The target is a DUF3368 domain-containing protein from Candidatus Bathyarchaeota archaeon.

Target sequence: MPKPLVFDSTPLIYLTRSSLAEFLKEIIQPKFTTASVFEEVVREGKRKRAPESSLLETLFEKEIIKVHTISNKGYLKYVKEMASLNEMQPLHEAEAEVLCLTKELNGVAVADDNVARSVARILGMELHGTGYILGKIYATAKIDKEKLVEKVKEMRDGGWYVWAEDYLKIIDYLKNL

Starting minibinder sequence: MIFLSYSTLQALEAKLIKQIQKVFWAIDDDGDGGDDDDDDDDDDDDDAVAALFAILRILIRLLKLVRRLIKAARYQ

The predicted pose of the binder on its target:
């Protein structure tokens, strides 16, 4: 059985803004997120009139991505405590919940945050960024790789906050698909 | 106090990370797929799960110490 994917908000937002979220249904892995991410990208997004919020809502209505609530809250404080090893920024509650749900489902976390990546590495949890999803979309949805590179450039111009080194790695990865 | 080399500190860090992973994944690692809609509150249980969380906290604190020692050794 393929491992489920557990999405943080940032990959969902930028895949949707780039008109790539419709291809998520082509990815064989089951797709989940937390109630906190759903509240952020759909309900808060609608209140703020974020342009992607209605499209994201249809992904959930069609069950392309499912919402799960974590069952064991005991993990949250230890996941956040691991973030203190980073010494830079705390791990936000919503991101900690994504990692906890990933453990519960024995899945793969999809997040672009470097604190979350550091915590997942220490925990031995598989975590990948949006570039991983772009690679899966390319493999299944017959999208031209040059168009994917253009979409990633559009994501960056639209405010996608990844480190420049990570951005360049994603561009390089897509060019060599 | 024994002077620890950079490579010895790195080996200790790797061992601590392995132990953290072992303990973290052992919690609720029954793996039988049974659901449990247990109604217990958010507090830790006072059974084996609570002990595993206590060990995890100790290991995390040790890892923090070792990482500070590695950082200090890097400037020698």
């Amino acid at each position: 059985m393929p491992k489920p994917l557990v999405f943080d908000s940032t990959p969902l937002i930028y895949l949707t803004r780039s008109s790539l979220a419709e291809f998520l249904k082509e990815i064989i892995q089951p797709k989940f997120t937390t109630a906190s991410v759903f509240e952020e990208v759909v309900r808060e997004g609608k209140r703020k009139r974020a342009p992607e919020s209605s499209l994201l809502e249809t992904l959930f209505e069609k069950e392309i991505i499912k919402v799960h609530t974590i069952s064991n809250k005991g993990y949250l404080k230890y996941v956040k405590e691991m973030a203190s090893l980073n010494e830079m920024q705390p791990l936000h509650e919503a991101e900690a919940e994504v990692l906890c749900l990933t453990k519960e489902l024995n899945g793969v976390a999809v997040a672009d945050d470097n604190v979350a990546r550091s915590v997942a590495r220490i925990l031995g949890m598989e975590l990948h960024g949006t570039g991983y999803i772009l690679g899966k979309i390319y493999a299944t949805a017959k999208i031209d790789k040059e168009k994917l590179v253009e979409k990633v450039k559009e994501m960056r111009d639209g405010g996608w906050y990844v480190w420049a080194e990570d951005y360049l790695k994603i561009i390089d990865y897509l060019k060599n698909l | 106090m024994i002077f620890l080399s950079y490579s010895t500190l790195q080996a200790l860090e790797a061992k601590l990370i392995k132990q953290i992973q072992k303990v973290f994944w052992a919690i609720d690692d029954d793996g039988d797929g049974g659901d449990d809609d247990d109604d217990d509150d958010d507090d830790d249980d006072d059974d084996a799960v609570a002990a595993l969380f206590a060990i995890l906290r100790i290991l995390i604190r040790l890892l923090k110490l070792v990482r500070r020692l590695i950082k200090a050794a890097r400037y020698q």

All structures and binding effects here are computed predictions, not experimental findings.

What happens when the binder's phenylalanine 24 changes to leucine and lysine 64 to isoleucine?

Prediction: The mutant ranks far worse and cannot be placed reliably on the target. In the starting binder, Phe24 lies against target Tyr75, Lys103, Leu123 and Met125, while Lys64 hydrogen-bonds to target Ser84. Leucine is smaller than the ring and isoleucine cannot make that bond, so either could be responsible.

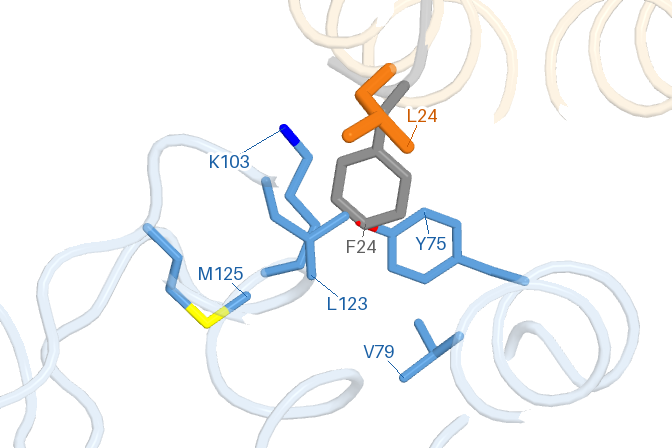
Phenylalanine 24 to leucine near target Tyr75, Lys103, Leu123 and Met125, with the old side chain gray, the new one orange and target residues blue. The close-ups each come from a single predicted structure, whose polar contacts are dashed; the text counts only contacts that most of the models share.

What about changing aspartate 28 to leucine and isoleucine 60 to tyrosine?

Prediction: This pair is predicted to be very harmful, leaving no dependable binding pose. Asp28, on the binder's first helix, hydrogen-bonds to target Asn72 and Tyr75, which leucine's side chain cannot do. Ile60, on the second, rests against target Tyr78, Glu81 and Met82, where tyrosine may be too bulky.

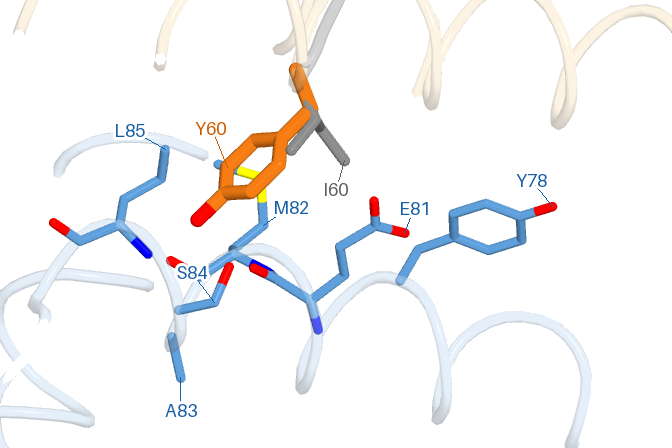
Isoleucine 60 to tyrosine, overlaid on the earlier pose beside target Tyr78, Glu81 and Met82.

How does the binder fare with aspartate 28 to asparagine and leucine 69 to glutamine?

Prediction: It ranks about the same, so the starting design stays. Asn28 only grazes target Tyr75, suggesting that the aspartate's hydrogen bonds are dispensable. Neither residue at position 69 keeps steady contact with the target.

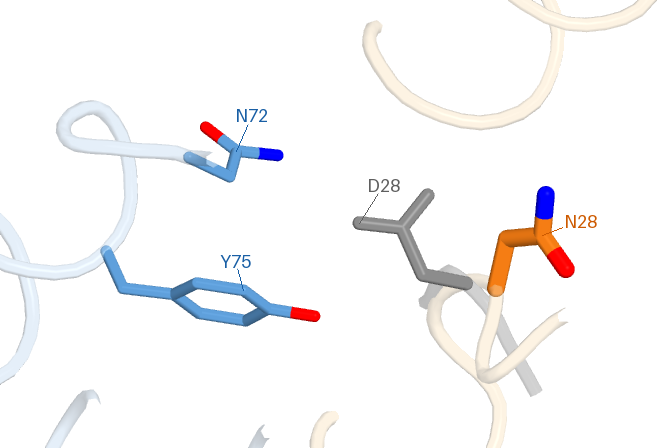
Aspartate 28 to asparagine near target Asn72 and Tyr75.

What follows from changing phenylalanine 24 to tryptophan and lysine 64 to arginine?

Prediction: The mutant is predicted to bind more tightly and becomes the best design so far. Trp24 keeps phenylalanine's contacts, including a backbone hydrogen bond to target Lys103, and also reaches target Val79. Arg64, like lysine, bonds to target Ser84 and lies against Leu85. Binder Ile27 loses its backbone bonds to target Tyr75 and Lys103. The larger ring may fill this mostly hydrophobic patch better, though arginine could contribute.

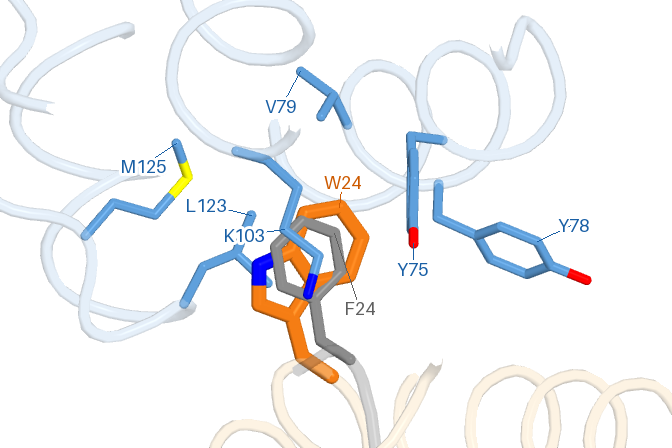
Phenylalanine 24 to tryptophan among target Tyr75, Val79, Lys103, Leu123 and Met125.

What if tryptophan 24 alone changes to glutamine?

Prediction: Much weaker binding is predicted, and the pose becomes uncertain. A flexible, polar side chain probably cannot replace the broad ring against target Tyr75, Val79, Leu123 and Met125. This single change points to position 24 as an anchor.

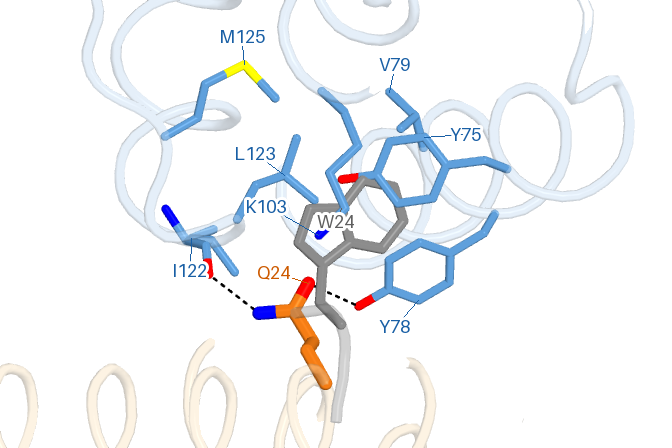
Tryptophan 24 to glutamine near target Tyr75, Val79, Leu123 and Met125.

What does changing aspartate 28 to glycine do?

Prediction: The change is predicted to be helpful and is carried forward. In the best design so far, Asp28 only brushes target Tyr75, and Gly28 just brushes Tyr75 and Lys103. These faint contacts do not explain the gain, though extra backbone freedom near the helix's end might.

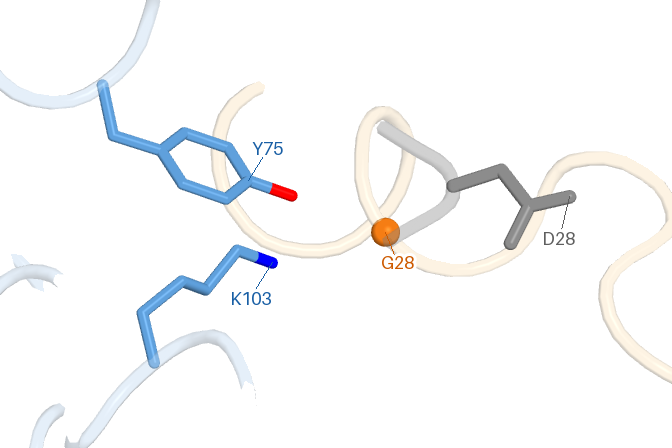
Aspartate 28 to glycine near target Tyr75 and Lys103.

How do glutamine 21 to aspartate and isoleucine 60 to leucine fare together?

Prediction: They rank far worse, with no trustworthy pose. Binder Gln21 hydrogen-bonds to the backbone of target Arg121 and Ile122, and aspartate is shorter and lacks its amide hydrogen donor. Leucine also reshapes the contact with target Tyr78, Glu81 and Met82, so the cause cannot be assigned to one change.

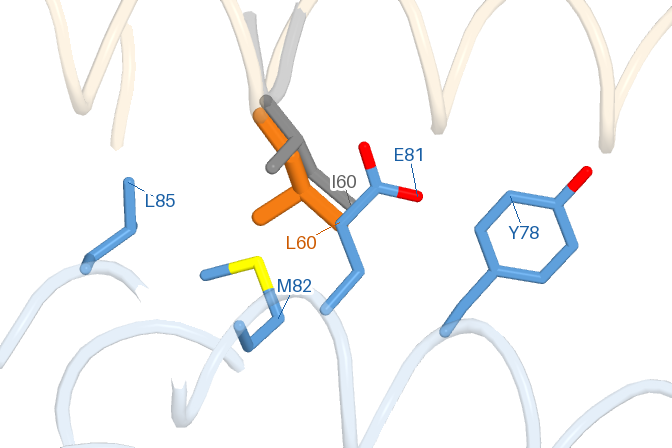
Isoleucine 60 to leucine, overlaid on the earlier pose beside target Tyr78, Glu81 and Met82.

What is the effect of tryptophan 25 to asparagine with isoleucine 27 to leucine?

Prediction: The mutant ranks better, and both changes are kept. Trp25 lies against target Lys103 and Met125 and bonds to the Leu123 backbone, whereas Asn25 scarcely reaches Lys103. Leu27 keeps isoleucine's contact with target Tyr75 and adds a backbone hydrogen bond to it, while binder Gln21 stops packing against target Ile122. The new bond may help, but the clearer lesson is that the large ring at 25 is expendable.

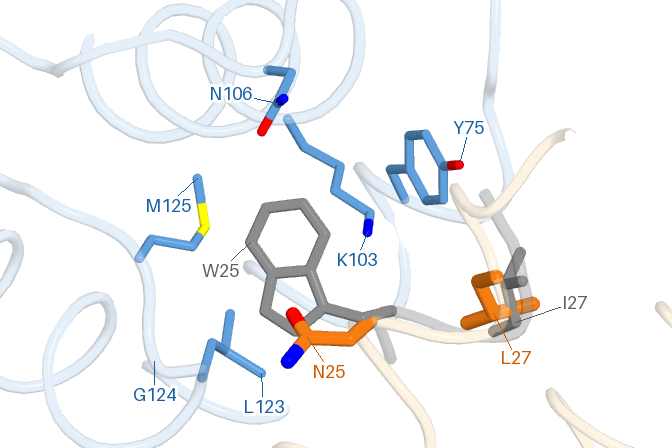
Tryptophan 25 to asparagine and isoleucine 27 to leucine near target Tyr75, Lys103, Leu123 and Met125.

What happens with isoleucine 70 to methionine?

Prediction: This is predicted to be harmless but brings no gain, and it is not kept. Neither side chain holds a contact with the target, and both are hydrophobic residues that a helix can accommodate.

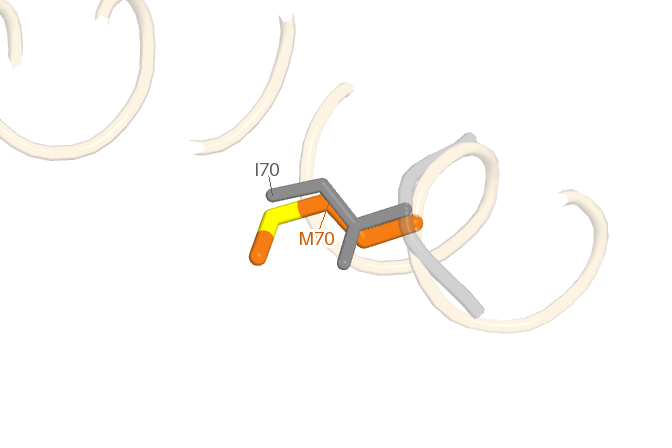
Isoleucine 70 to methionine, with no target residue close enough to draw.

How does glutamine 21 to leucine fare by itself?

Prediction: The mutant is predicted to bind far more weakly and has no reliable pose. Gln21 lies along target Leu123 and Gly124 while bonding to the backbone of Arg121 and Ile122. Leucine offers packing but no side-chain hydrogen bonds, so it probably leaves those backbone groups without a partner.

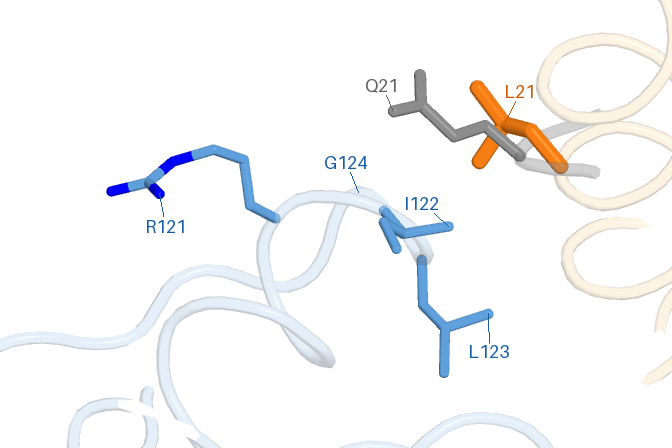
Glutamine 21 to leucine beside target Arg121, Ile122, Leu123 and Gly124.

What comes of changing asparagine 25 to glutamate and isoleucine 60 to threonine?

Prediction: Tighter binding is predicted, making this the best design so far. Glu25, like asparagine, hardly touches target Lys103. Thr60 hydrogen-bonds to target Tyr78, keeps isoleucine's contact with Met82 and trades Glu81 for Leu85. Target Tyr78 also gains contact with binder Trp24 and loses it with binder Arg57. Threonine's small size and hydroxyl may suit this spot, though the changes are not tested separately.

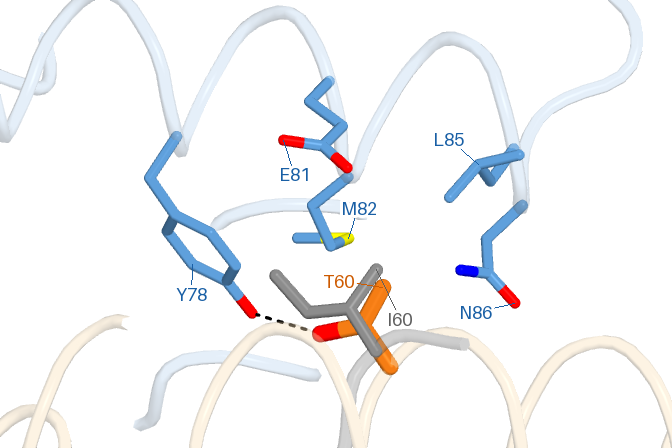
Isoleucine 60 to threonine among target Tyr78, Glu81, Met82 and Leu85.

What if glutamate 25 returns to asparagine while aspartate 37 changes to glycine?

Prediction: The ranking is essentially unchanged, and neither change is kept. Position 25 still only skims target Lys103, and position 37 sits in a binder loop without steady target contact. Binder Arg57 comes near the like-charged target Lys77. Undoing Glu25 costs little here, which suggests that Thr60 supplies the preceding gain.

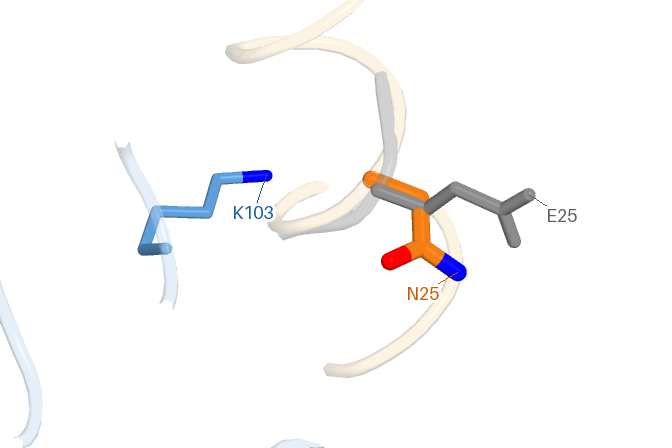
Glutamate 25 to asparagine near target Lys103.

How does the binder respond to isoleucine 20 to glutamine and arginine 67 to asparagine?

Prediction: It ranks much worse, and its placement becomes uncertain. Ile20 packs against target Ile122, which Arg67 only grazes. Putting a polar amide into that hydrophobic contact seems the likelier cause, but Asn67 may share the cost.

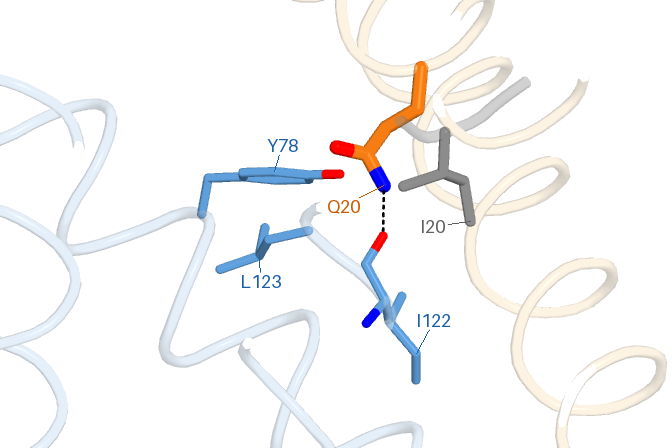
Isoleucine 20 to glutamine near target Tyr78, Ile122 and Leu123.

What results from leucine 27 to glycine and leucine 63 to aspartate?

Prediction: Together they are predicted to be strongly harmful. Gly27 retains the backbone bond to target Tyr75 but loses leucine's packing there. Leu63 rests on target Ile122, whereas charged Asp63 merely brushes Asn86. Binder Arg57 gains a salt bridge to target Glu81, and binder Arg64 a bond to the target Leu85 backbone, yet these apparently cannot offset the lost hydrophobic contacts.

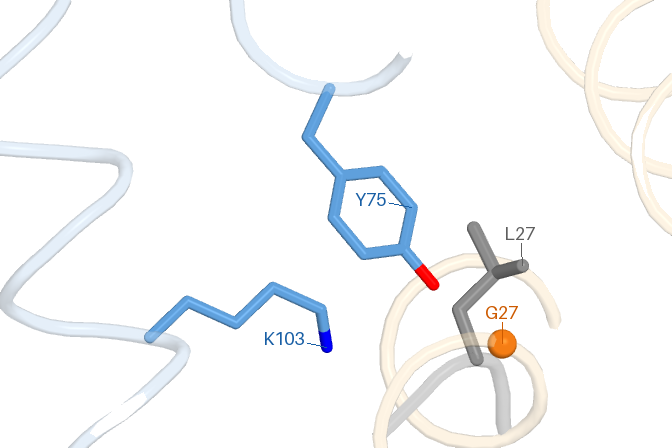
Leucine 27 to glycine near target Tyr75 and Lys103.

What about tryptophan 24 to phenylalanine with phenylalanine 53 to asparagine?

Prediction: This mutant ranks far worse. Phe24 keeps much of tryptophan's patch but misses target Tyr75 and Val79. Binder Phe53 covers target Gly74, Tyr75 and Tyr78, while Asn53 makes no lasting contact. Binder Leu27 also stops packing on Tyr75, though Thr60 gains contact with target Glu81. Uncovering Tyr75 from several sides plausibly explains the drop, with neither change isolated.

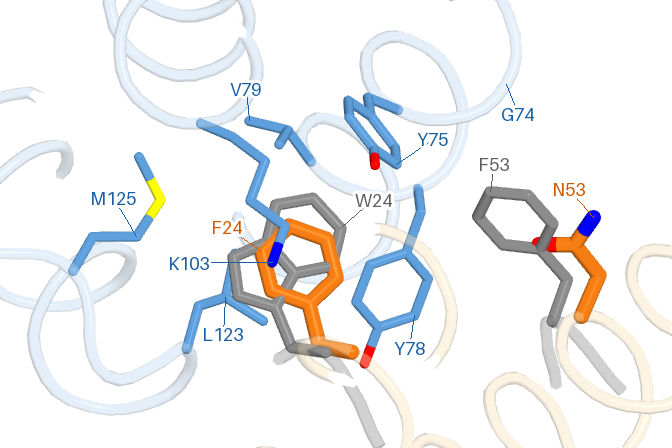
Tryptophan 24 to phenylalanine and phenylalanine 53 to asparagine around target Gly74, Tyr75, Tyr78 and Val79.

How do glutamate 25 to tyrosine and arginine 64 to valine affect the design?

Prediction: They are predicted to be harmless, without improving it, and are not kept. Tyr25 remains at the fringe of target Lys103. Val64 preserves arginine's packing on target Leu85 and adds Asn86, so a positive charge seems unnecessary here. Elsewhere, binder Arg67 settles against target Ile122, and binder Arg57 pairs with target Glu81 while approaching the like-charged Lys77.

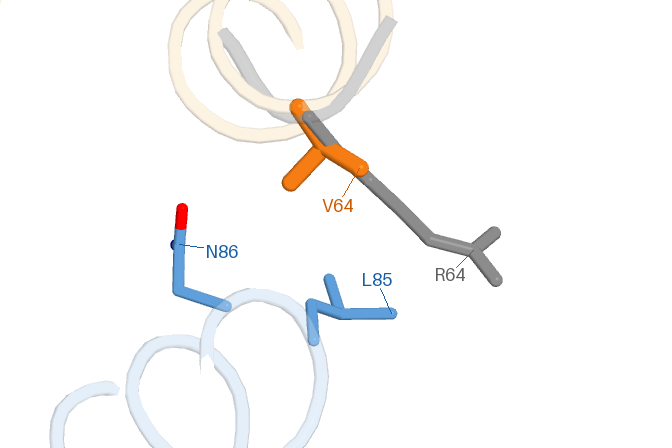
Arginine 64 to valine beside target Leu85 and Asn86.

What happens when glutamine 21 to leucine accompanies glutamate 25 to aspartate?

Prediction: The mutant is predicted to bind much more weakly, with no dependable pose. Leu21 cannot make glutamine's bonds to the backbone of target Arg121 and Ile122, and its earlier effect alone is enough to account for this result. Glu25 hardly meets target Lys103, so shortening it probably matters less.

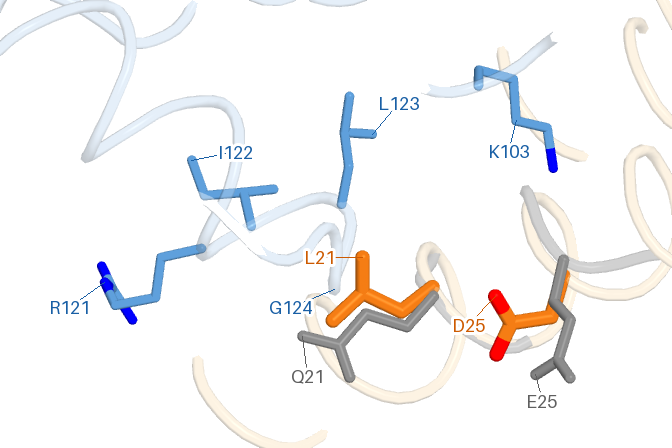
Glutamine 21 to leucine and glutamate 25 to aspartate, overlaid on the earlier pose near target Lys103, Arg121 and Ile122.

What is the outcome of leucine 27 to isoleucine with lysine 71 to arginine?

Prediction: It ranks level with the best design so far, which stays. Ile27 packs on target Tyr75 without leucine's backbone bond, suggesting that this bond is optional. Position 71 has no steady target contact with either residue. Binder Arg57 again forms a salt bridge with target Glu81 while nearing Lys77.

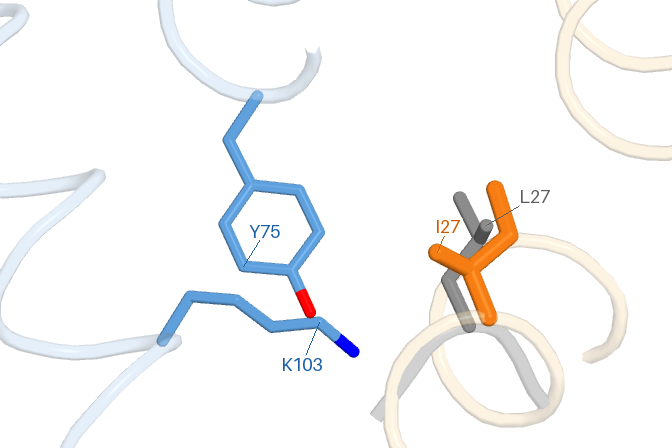
Leucine 27 to isoleucine near target Tyr75 and Lys103.

The best design overall carries Trp24, Glu25, Leu27, Gly28, Thr60 and Arg64. It ranks far better than the start, and its interface is predicted with confidence.

Final sequence: MIFLSYSTLQALEAKLIKQIQKVWEALGDDGDGGDDDDDDDDDDDDDAVAALFAILRILTRLLRLVRRLIKAARYQ

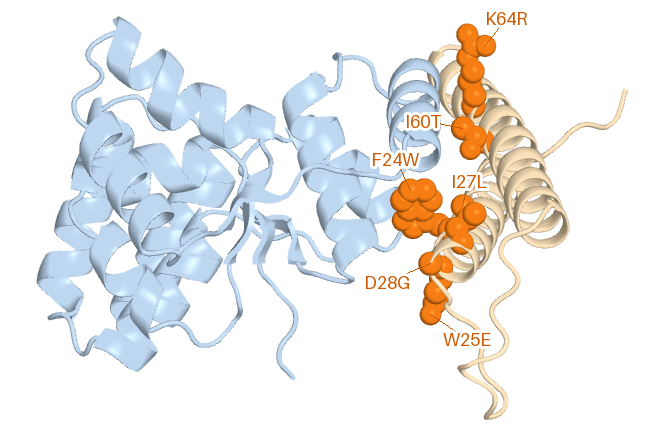
The final complex, with the target pale blue, the binder pale orange and side chains that differ from the start shown as orange spheres.

The predictions favor a binder that covers the target's hydrophobic surface around Tyr75, Tyr78 and Ile122 while hydrogen-bonding to the nearby backbone. The firmest evidence concerns the first helix: a large aromatic side chain at 24, with tryptophan in the best design, and glutamine at 21 to reach the backbone of target Arg121 and Ile122. Glycine is favored over aspartate at 28.

Paired changes and modelled contacts support hydrophobic residues at binder positions 17, 20 and 63 against target Ile122, leucine or isoleucine at 27 against Tyr75, and Phe53 and Leu56 against Tyr78. Small, hydroxyl-bearing threonine appears to suit position 60, and either arginine or valine at 64 can rest on target Leu85. Binder positions 25, 37 and 69 to 71 look tolerant.

The predictions argue against leucine at 21 and glutamine at 24 and, less directly, against polar replacements at 20, 53 and 63, glycine at 27 or a bulky ring at 60. An added salt bridge at the edge is not predicted to make up for lost hydrophobic packing.